# A nanobody against archaeal Alba

The starting design is a 120-residue nanobody modelled on a largely helical surface of Alba, an archaeal DNA/RNA-binding protein. All structures and binding outcomes here are computed, and none comes from experiment.

Target: MAEESQVMIGKKPVMNYVVACLTAFNSGAKRVVVKARGRSISRAVDVVELLRRAFLKDLNIEKIEIGTQEMSSPDRPKTNVSTIEISLTKKE

Starting nanobody: QVQLQESGGGLVQAGGSLRLSCAASGSISSIENRGWYRQAPGKQRELVAHSFGSGSTLYADSVKGRFTISRDNAKNTVYLQMNSLKPEDTAVYYCNAIVVDEYRGFTIYWGQGTQVTVSS

The predicted pose of the binder on its target:
Amino acid sequence: MAEESQVMIGKKPVMNYVVACLTAFNSGAKRVVVKARGRSISRAVDVVELLRRAFLKDLNIEKIEIGTQEMSSPDRPKTNVSTIEISLTKKE
Amino acid sequence: QVQLQESGGGLVQAGGSLRLSCAASGSISSIENRGWYRQAPGKQRELVAHSFGSGSTLYADSVKGRFTISRDNAKNTVYLQMNSLKPEDTAVYYCNAIVVDEYRGFTIYWGQGTQVTVSS
């Protein structure tokens, strides 16, 4: 049984990530970390707010971390991309 | 913009069945994310069932195997079939609809609720 589960927000519909978080909690995860970078950050916040407002009234936002990730490839200059990690637990 | 109207509530004996309906109307033609919630006196509103746009469903543990959410997309209506009802199922039942604009935000619409009373 996983103590912590991670959900990386990408290009799929927001509700797909809501389902992923719900599935993780229903499978026994004690913490779900919603991660996003760049343009997906607002979508990550939407996922968390939909969870809190519509699905999990006992949801606790334990921590919000912002940061920077350096992105590089052999064919491109390095760029810095904003990141967010939102740690979720259920309240008692 | 969107109006939700529940129907089908009432008084029923324990062990009986009810079917709730939630019709959506207004400025949009189809809403894919629909759910049912309930609130008993003195308790917080709780999720009962949700139907996702993907076709997957979610049920509260307390109703699994007894309740079934379904939908008729042509009528913009979602249903909750409630079988093997118990006095503990007594509550006001609310439907909701979630509309997501992937880059502009989301809205959660709520119905006014319908009373379900299960007598022993």

Residues are numbered sequentially along each chain, without an antibody scheme. The nanobody's Asn33, His50, Phe52, Leu58, Ile98 and Val100 cover a hydrophobic patch formed by Alba's Val14, Met15, Val19, Leu22, Leu50 and Phe55. In CDR3, Glu102 pairs with Alba's Arg43, while Phe106 and Ile108 lie along the helix carrying its Leu50 and Arg53. Framework Tyr37 hydrogen-bonds to the backbone of Alba's Ala54.

Each mutant is compared with the parent, the best design up to that point. All replacements are in the nanobody.

## CDR3 and the edge of CDR2

What does E102I+I108L do? Predicted affinity decreases. Isoleucine cannot reproduce Glu102's salt bridge to Alba's Arg43 or its hydrogen bond to the Val14 backbone, and Leu108 only grazes the target's Leu50 and Arg53. The lost polar bonds are a likely cause, though neither replacement is tested alone.

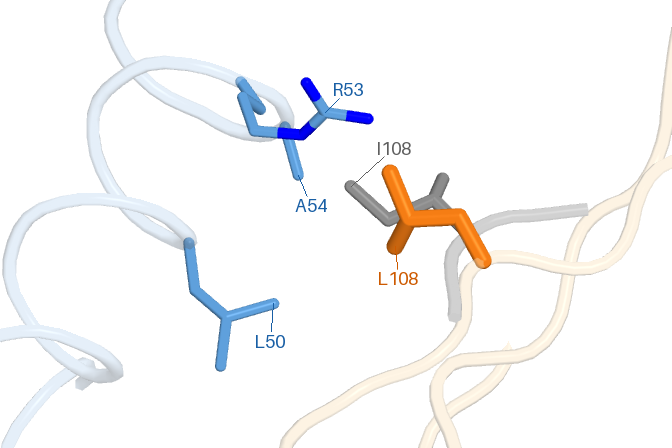
I108L beside Alba's Leu50, Arg53 and Ala54, with the old side chain gray, the new one orange and target residues blue. Only one of the repeated predictions is pictured each time, with dashes for its possible hydrogen bonds; the text goes by what most predictions agree on, which may be fewer bonds.

How does F106Y+I108V fare? Predicted affinity decreases sharply. The parent's Phe106 rests against Alba's Asp46, Glu49, Leu50 and Arg53, with Ile108 alongside. The mutant cannot be placed reliably, so there are no new contacts to explain the drop.

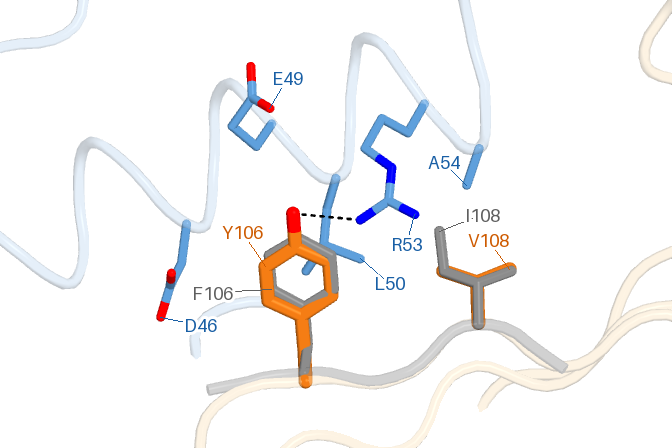
F106Y+I108V near Alba's Asp46, Glu49, Leu50 and Arg53.

What about S56Y, in CDR2? Predicted affinity increases. Ser56 has no lasting contact, whereas tyrosine reaches Alba's Val19 and hydrogen-bonds to its Asn26. A ring tipped with a hydroxyl appears to suit this boundary between nonpolar and polar surface. Although Ile108 loosens from the target's Leu50, this mutant becomes the parent.

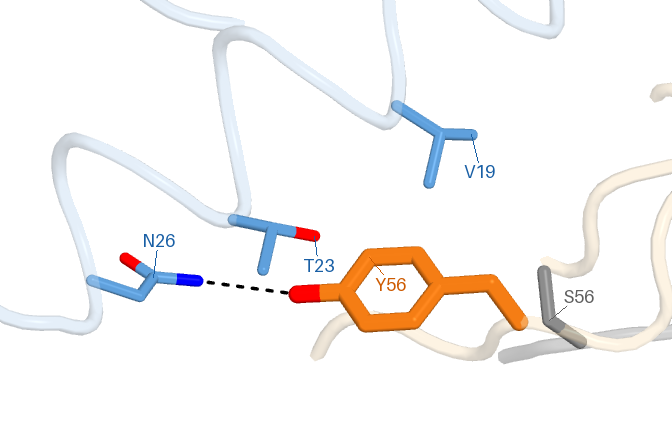
S56Y with Alba's Val19, Thr23 and Asn26.

And G105D+I108L? A large decrease in predicted affinity follows. Leu108 sits closer against Alba's Arg53 and Ala54, but the nanobody's Phe52, Tyr56 and Val100 all lose contacts. Gly105 brushes the target's Asp46, and aspartate does not keep that contact. Charge repulsion or a less flexible loop may contribute.

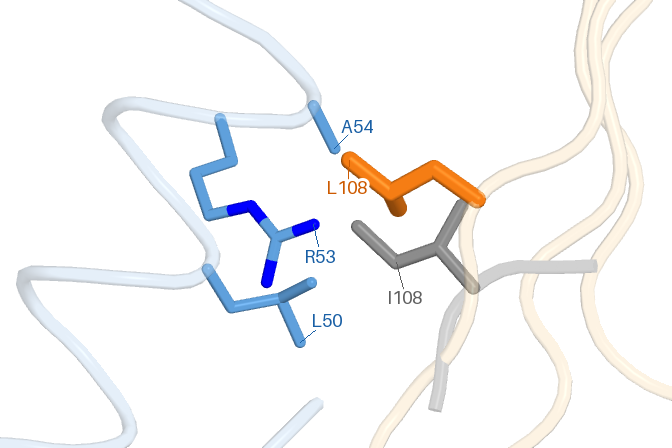
I108L against Alba's Leu50, Arg53 and Ala54.

## The CDR2 face and its CDR3 neighbours

What happens with F52V+L58H? Predicted affinity decreases steeply. Valine keeps Phe52's contacts with Alba's Met15 and Val19 but falls short of its Leu22 and Phe55. Position 58 also leaves Leu22: histidine hydrogen-bonds to the target's Asn26, while Tyr56 loses that bond. Uncovering hydrophobic surface probably costs more than the exchange returns.

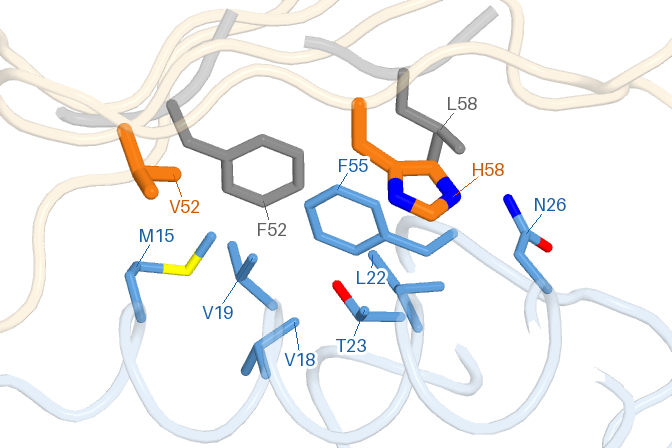
F52V+L58H near Alba's Met15, Val19, Leu22, Asn26 and Phe55.

Where does Y56D+F106Y lead? Predicted affinity decreases. The short, charged Asp56 hardly meets Alba's Val19 and makes no bond to its Asn26. Tyr106 stays on the target's Asp46 and Leu50 and hydrogen-bonds to Arg53, but leaves Glu49. Undoing the earlier gain at position 56 could account for the result.

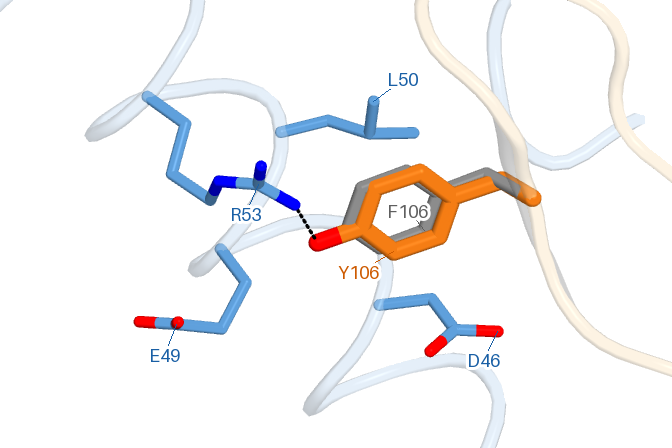
F106Y with Alba's Asp46, Glu49, Leu50 and Arg53.

How about Y56V+V100I? The decrease in predicted affinity is large. Ile100 adds Alba's Leu50 to the Val14 and Met15 contacts that valine makes. However, Val56 only skims the target's Val19 and cannot bond to its Asn26, and Phe52 slips off Leu22. Extra packing in CDR3 seemingly fails to offset the losses in CDR2.

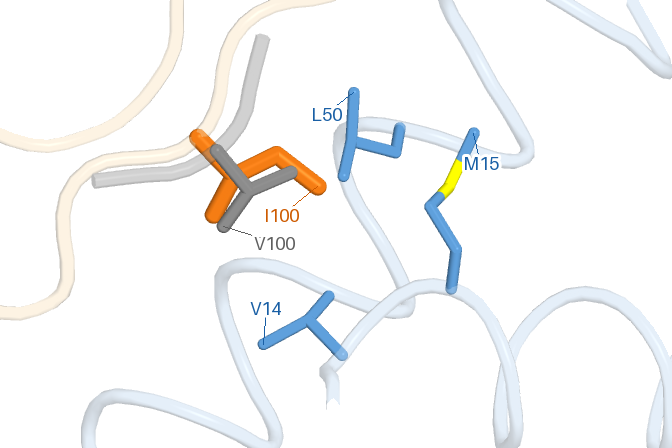
V100I beside Alba's Val14, Met15 and Leu50.

What comes of Y56V+F106L? Predicted affinity decreases greatly. Two aromatic rings give way to smaller side chains, one at Alba's Val19 and Asn26, the other beside its Leu50. No trustworthy pose emerges, and the loss cannot be divided between them.

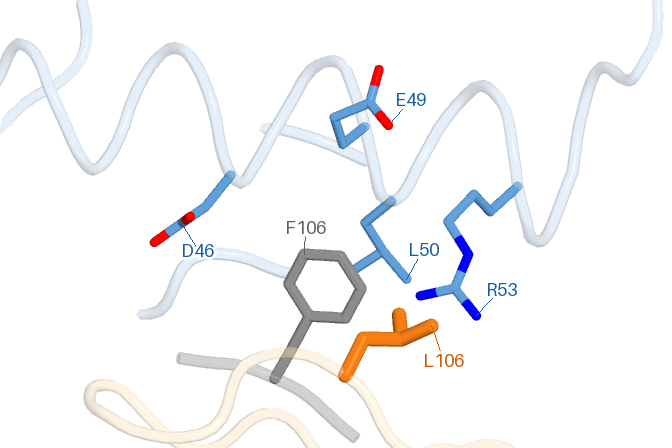
F106L near Alba's Asp46, Glu49, Leu50 and Arg53.

What is the effect of F52A? On its own, it decreases predicted affinity markedly. Phe52 spans Alba's Met15, Val19, Leu22 and Phe55, and alanine holds none of them. Tyr56 switches its hydrogen bond from the target's Asn26 to Thr23, and the nanobody's Arg45 nears Alba's like-charged Lys57. The ring appears both to fill the patch and to position its neighbours.

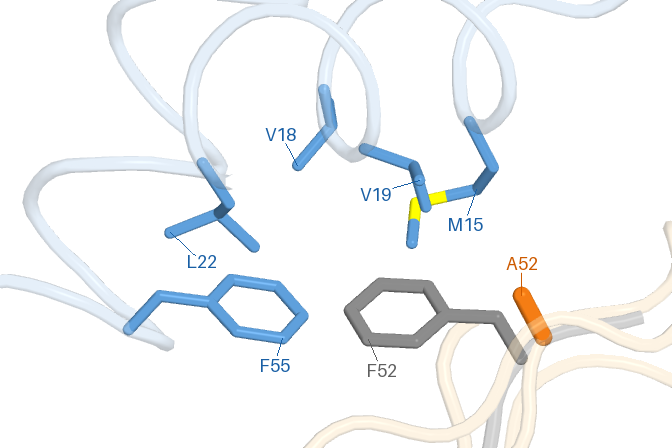
F52A over Alba's Met15, Val18, Val19, Leu22 and Phe55.

## CDR1 and the surrounding loops

How does R34M+I108M compare? Predicted affinity increases. Position 34, in CDR1, has no steady contact either way, and Met108, like the isoleucine before it, touches Alba only lightly. Elsewhere, Phe106 leaves the target's Arg53, but the nanobody's Leu47 and Leu58 gain Alba's Phe55, and Tyr56 gains its Leu22. The benefit may therefore be indirect. Both replacements carry forward in the new parent.

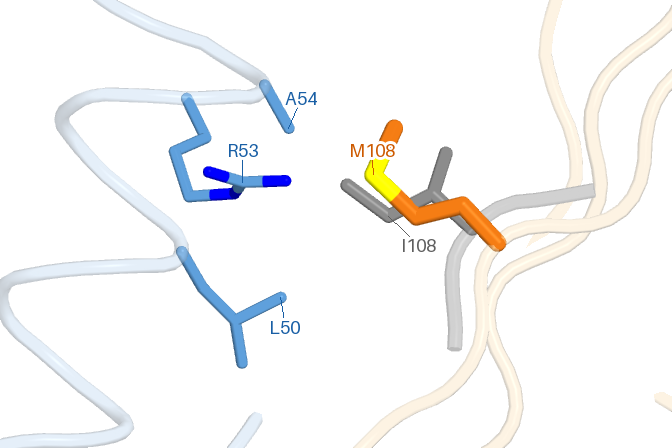
I108M near Alba's Leu50, Arg53 and Ala54.

What does I28T bring? Predicted affinity is essentially unchanged. Neither side chain engages Alba from this CDR1 position, which probably explains the indifference. The parent keeps isoleucine.

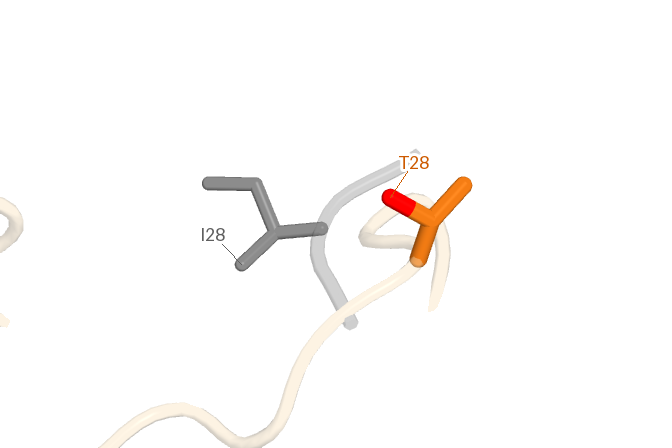
I28T, with no target residue close enough to draw.

And I98L+F106R? Predicted affinity decreases heavily. In the parent, Ile98 contacts Alba's Phe55, and Phe106 its Asp46, Glu49 and Leu50. Arginine might seem a match for those acidic residues, but it gives up the flat nonpolar ring. The mutant's pose is too uncertain to confirm any explanation.

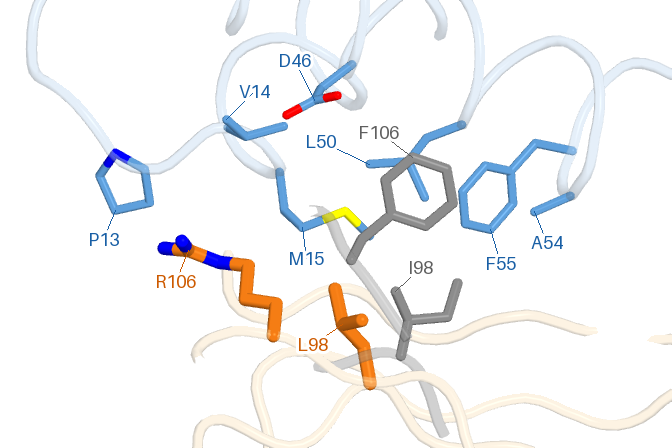
I98L+F106R laid onto the parent's pose, near Alba's Met15, Asp46, Leu50 and Phe55.

What follows from H50V? Predicted affinity decreases. Valine still meets Alba's Phe55, as histidine does, but the nanobody's Asn33 loses the target's Met15. Histidine may fit Phe55 better or help hold nearby side chains in place.

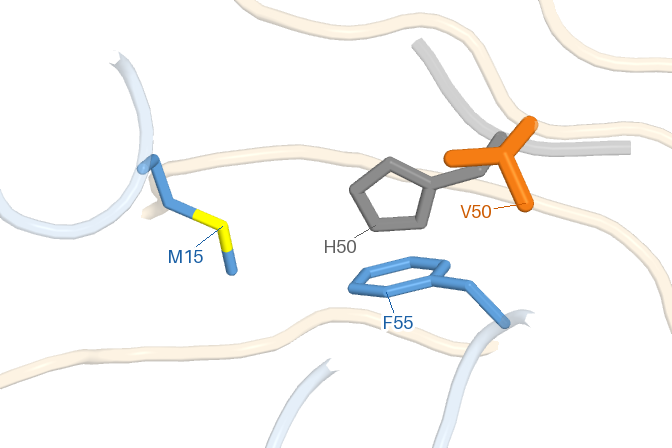
H50V with Alba's Met15 and Phe55.

How does I28T+E32K turn out? Predicted affinity stays about level. Neither CDR1 position has a lasting contact before or after, so even a charge reversal seems to matter little here. The parent is retained.

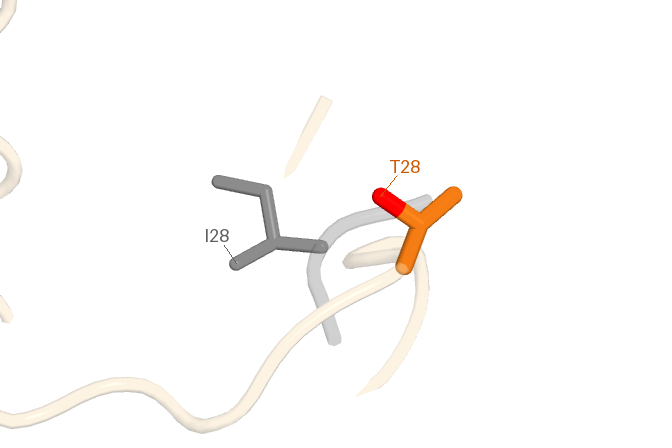
I28T, drawn without target residues because none lies nearby.

What about S54W+E102L? Predicted affinity shows a large decrease. Where serine only brushes Alba's Val19, tryptophan lies against its Met15, Asn16 and Val19. Yet Phe52 and Tyr56 lose the target's Leu22, and Tyr56 its bond to Asn26. Leu102 also forfeits glutamate's bonds to Alba's Arg43 and Val14. Crowding in CDR2, the lost polar bonds, or both may be responsible.

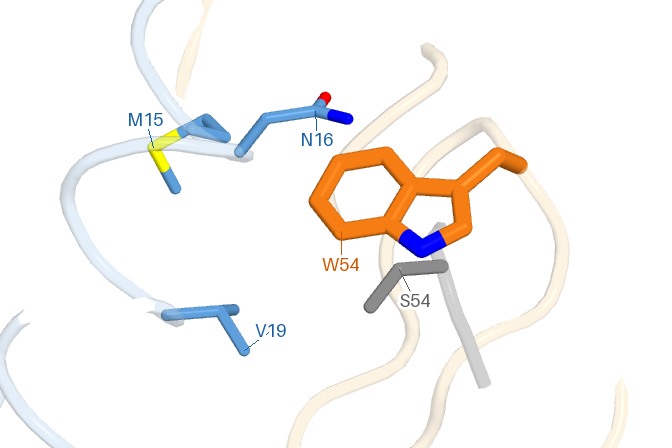
S54W against Alba's Met15, Asn16 and Val19.

What does I28T+Y103G do? Predicted affinity increases, and both replacements are kept. Neither position holds a steady target contact in parent or mutant, so contacts offer no explanation. Since I28T alone is neutral, Y103G is the likelier source, perhaps by letting CDR3 bend more easily beside Glu102.

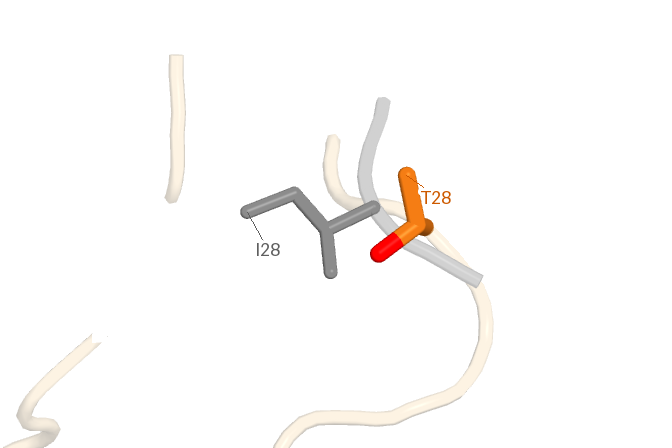
I28T, with no part of Alba near enough to appear.

## The interface as a whole

The best design overall carries I28T+R34M+S56Y+Y103G+I108M. Its modelled interface is confident, and its predicted affinity is far above that of the starting nanobody.

Final nanobody: QVQLQESGGGLVQAGGSLRLSCAASGSTSSIENMGWYRQAPGKQRELVAHSFGSGYTLYADSVKGRFTISRDNAKNTVYLQMNSLKPEDTAVYYCNAIVVDEGRGFTMYWGQGTQVTVSS

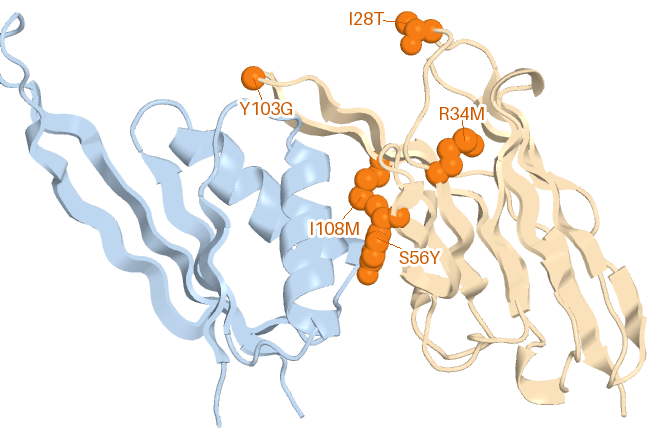
The final complex, with Alba pale blue, the nanobody pale orange and side chains that differ from the start as orange spheres.

The predictions favor thorough coverage of Alba's hydrophobic patch. The nanobody's Phe52 supplies the central ring, spanning the target's Met15, Val18, Val19, Leu22 and Phe55, with His50 and the aliphatic Leu47, Leu58, Ile98 and Val100 completing the cover. At the rim, they favor tyrosine at position 56, which both packs and hydrogen-bonds to Alba's Asn26.

In CDR3, the favored designs keep an acidic residue at 102 for the target's Arg43 and Val14 backbone, and phenylalanine at 106 beside its Leu50, although the evidence for both comes from paired replacements. Methionine at 108 and glycine at 103 accompany gains whose causes remain uncertain.

The predictions argue against shrinking positions 50, 52 or 56, making 102 hydrophobic, or adding contacts at the expense of those around Alba's Leu22 and Asn26.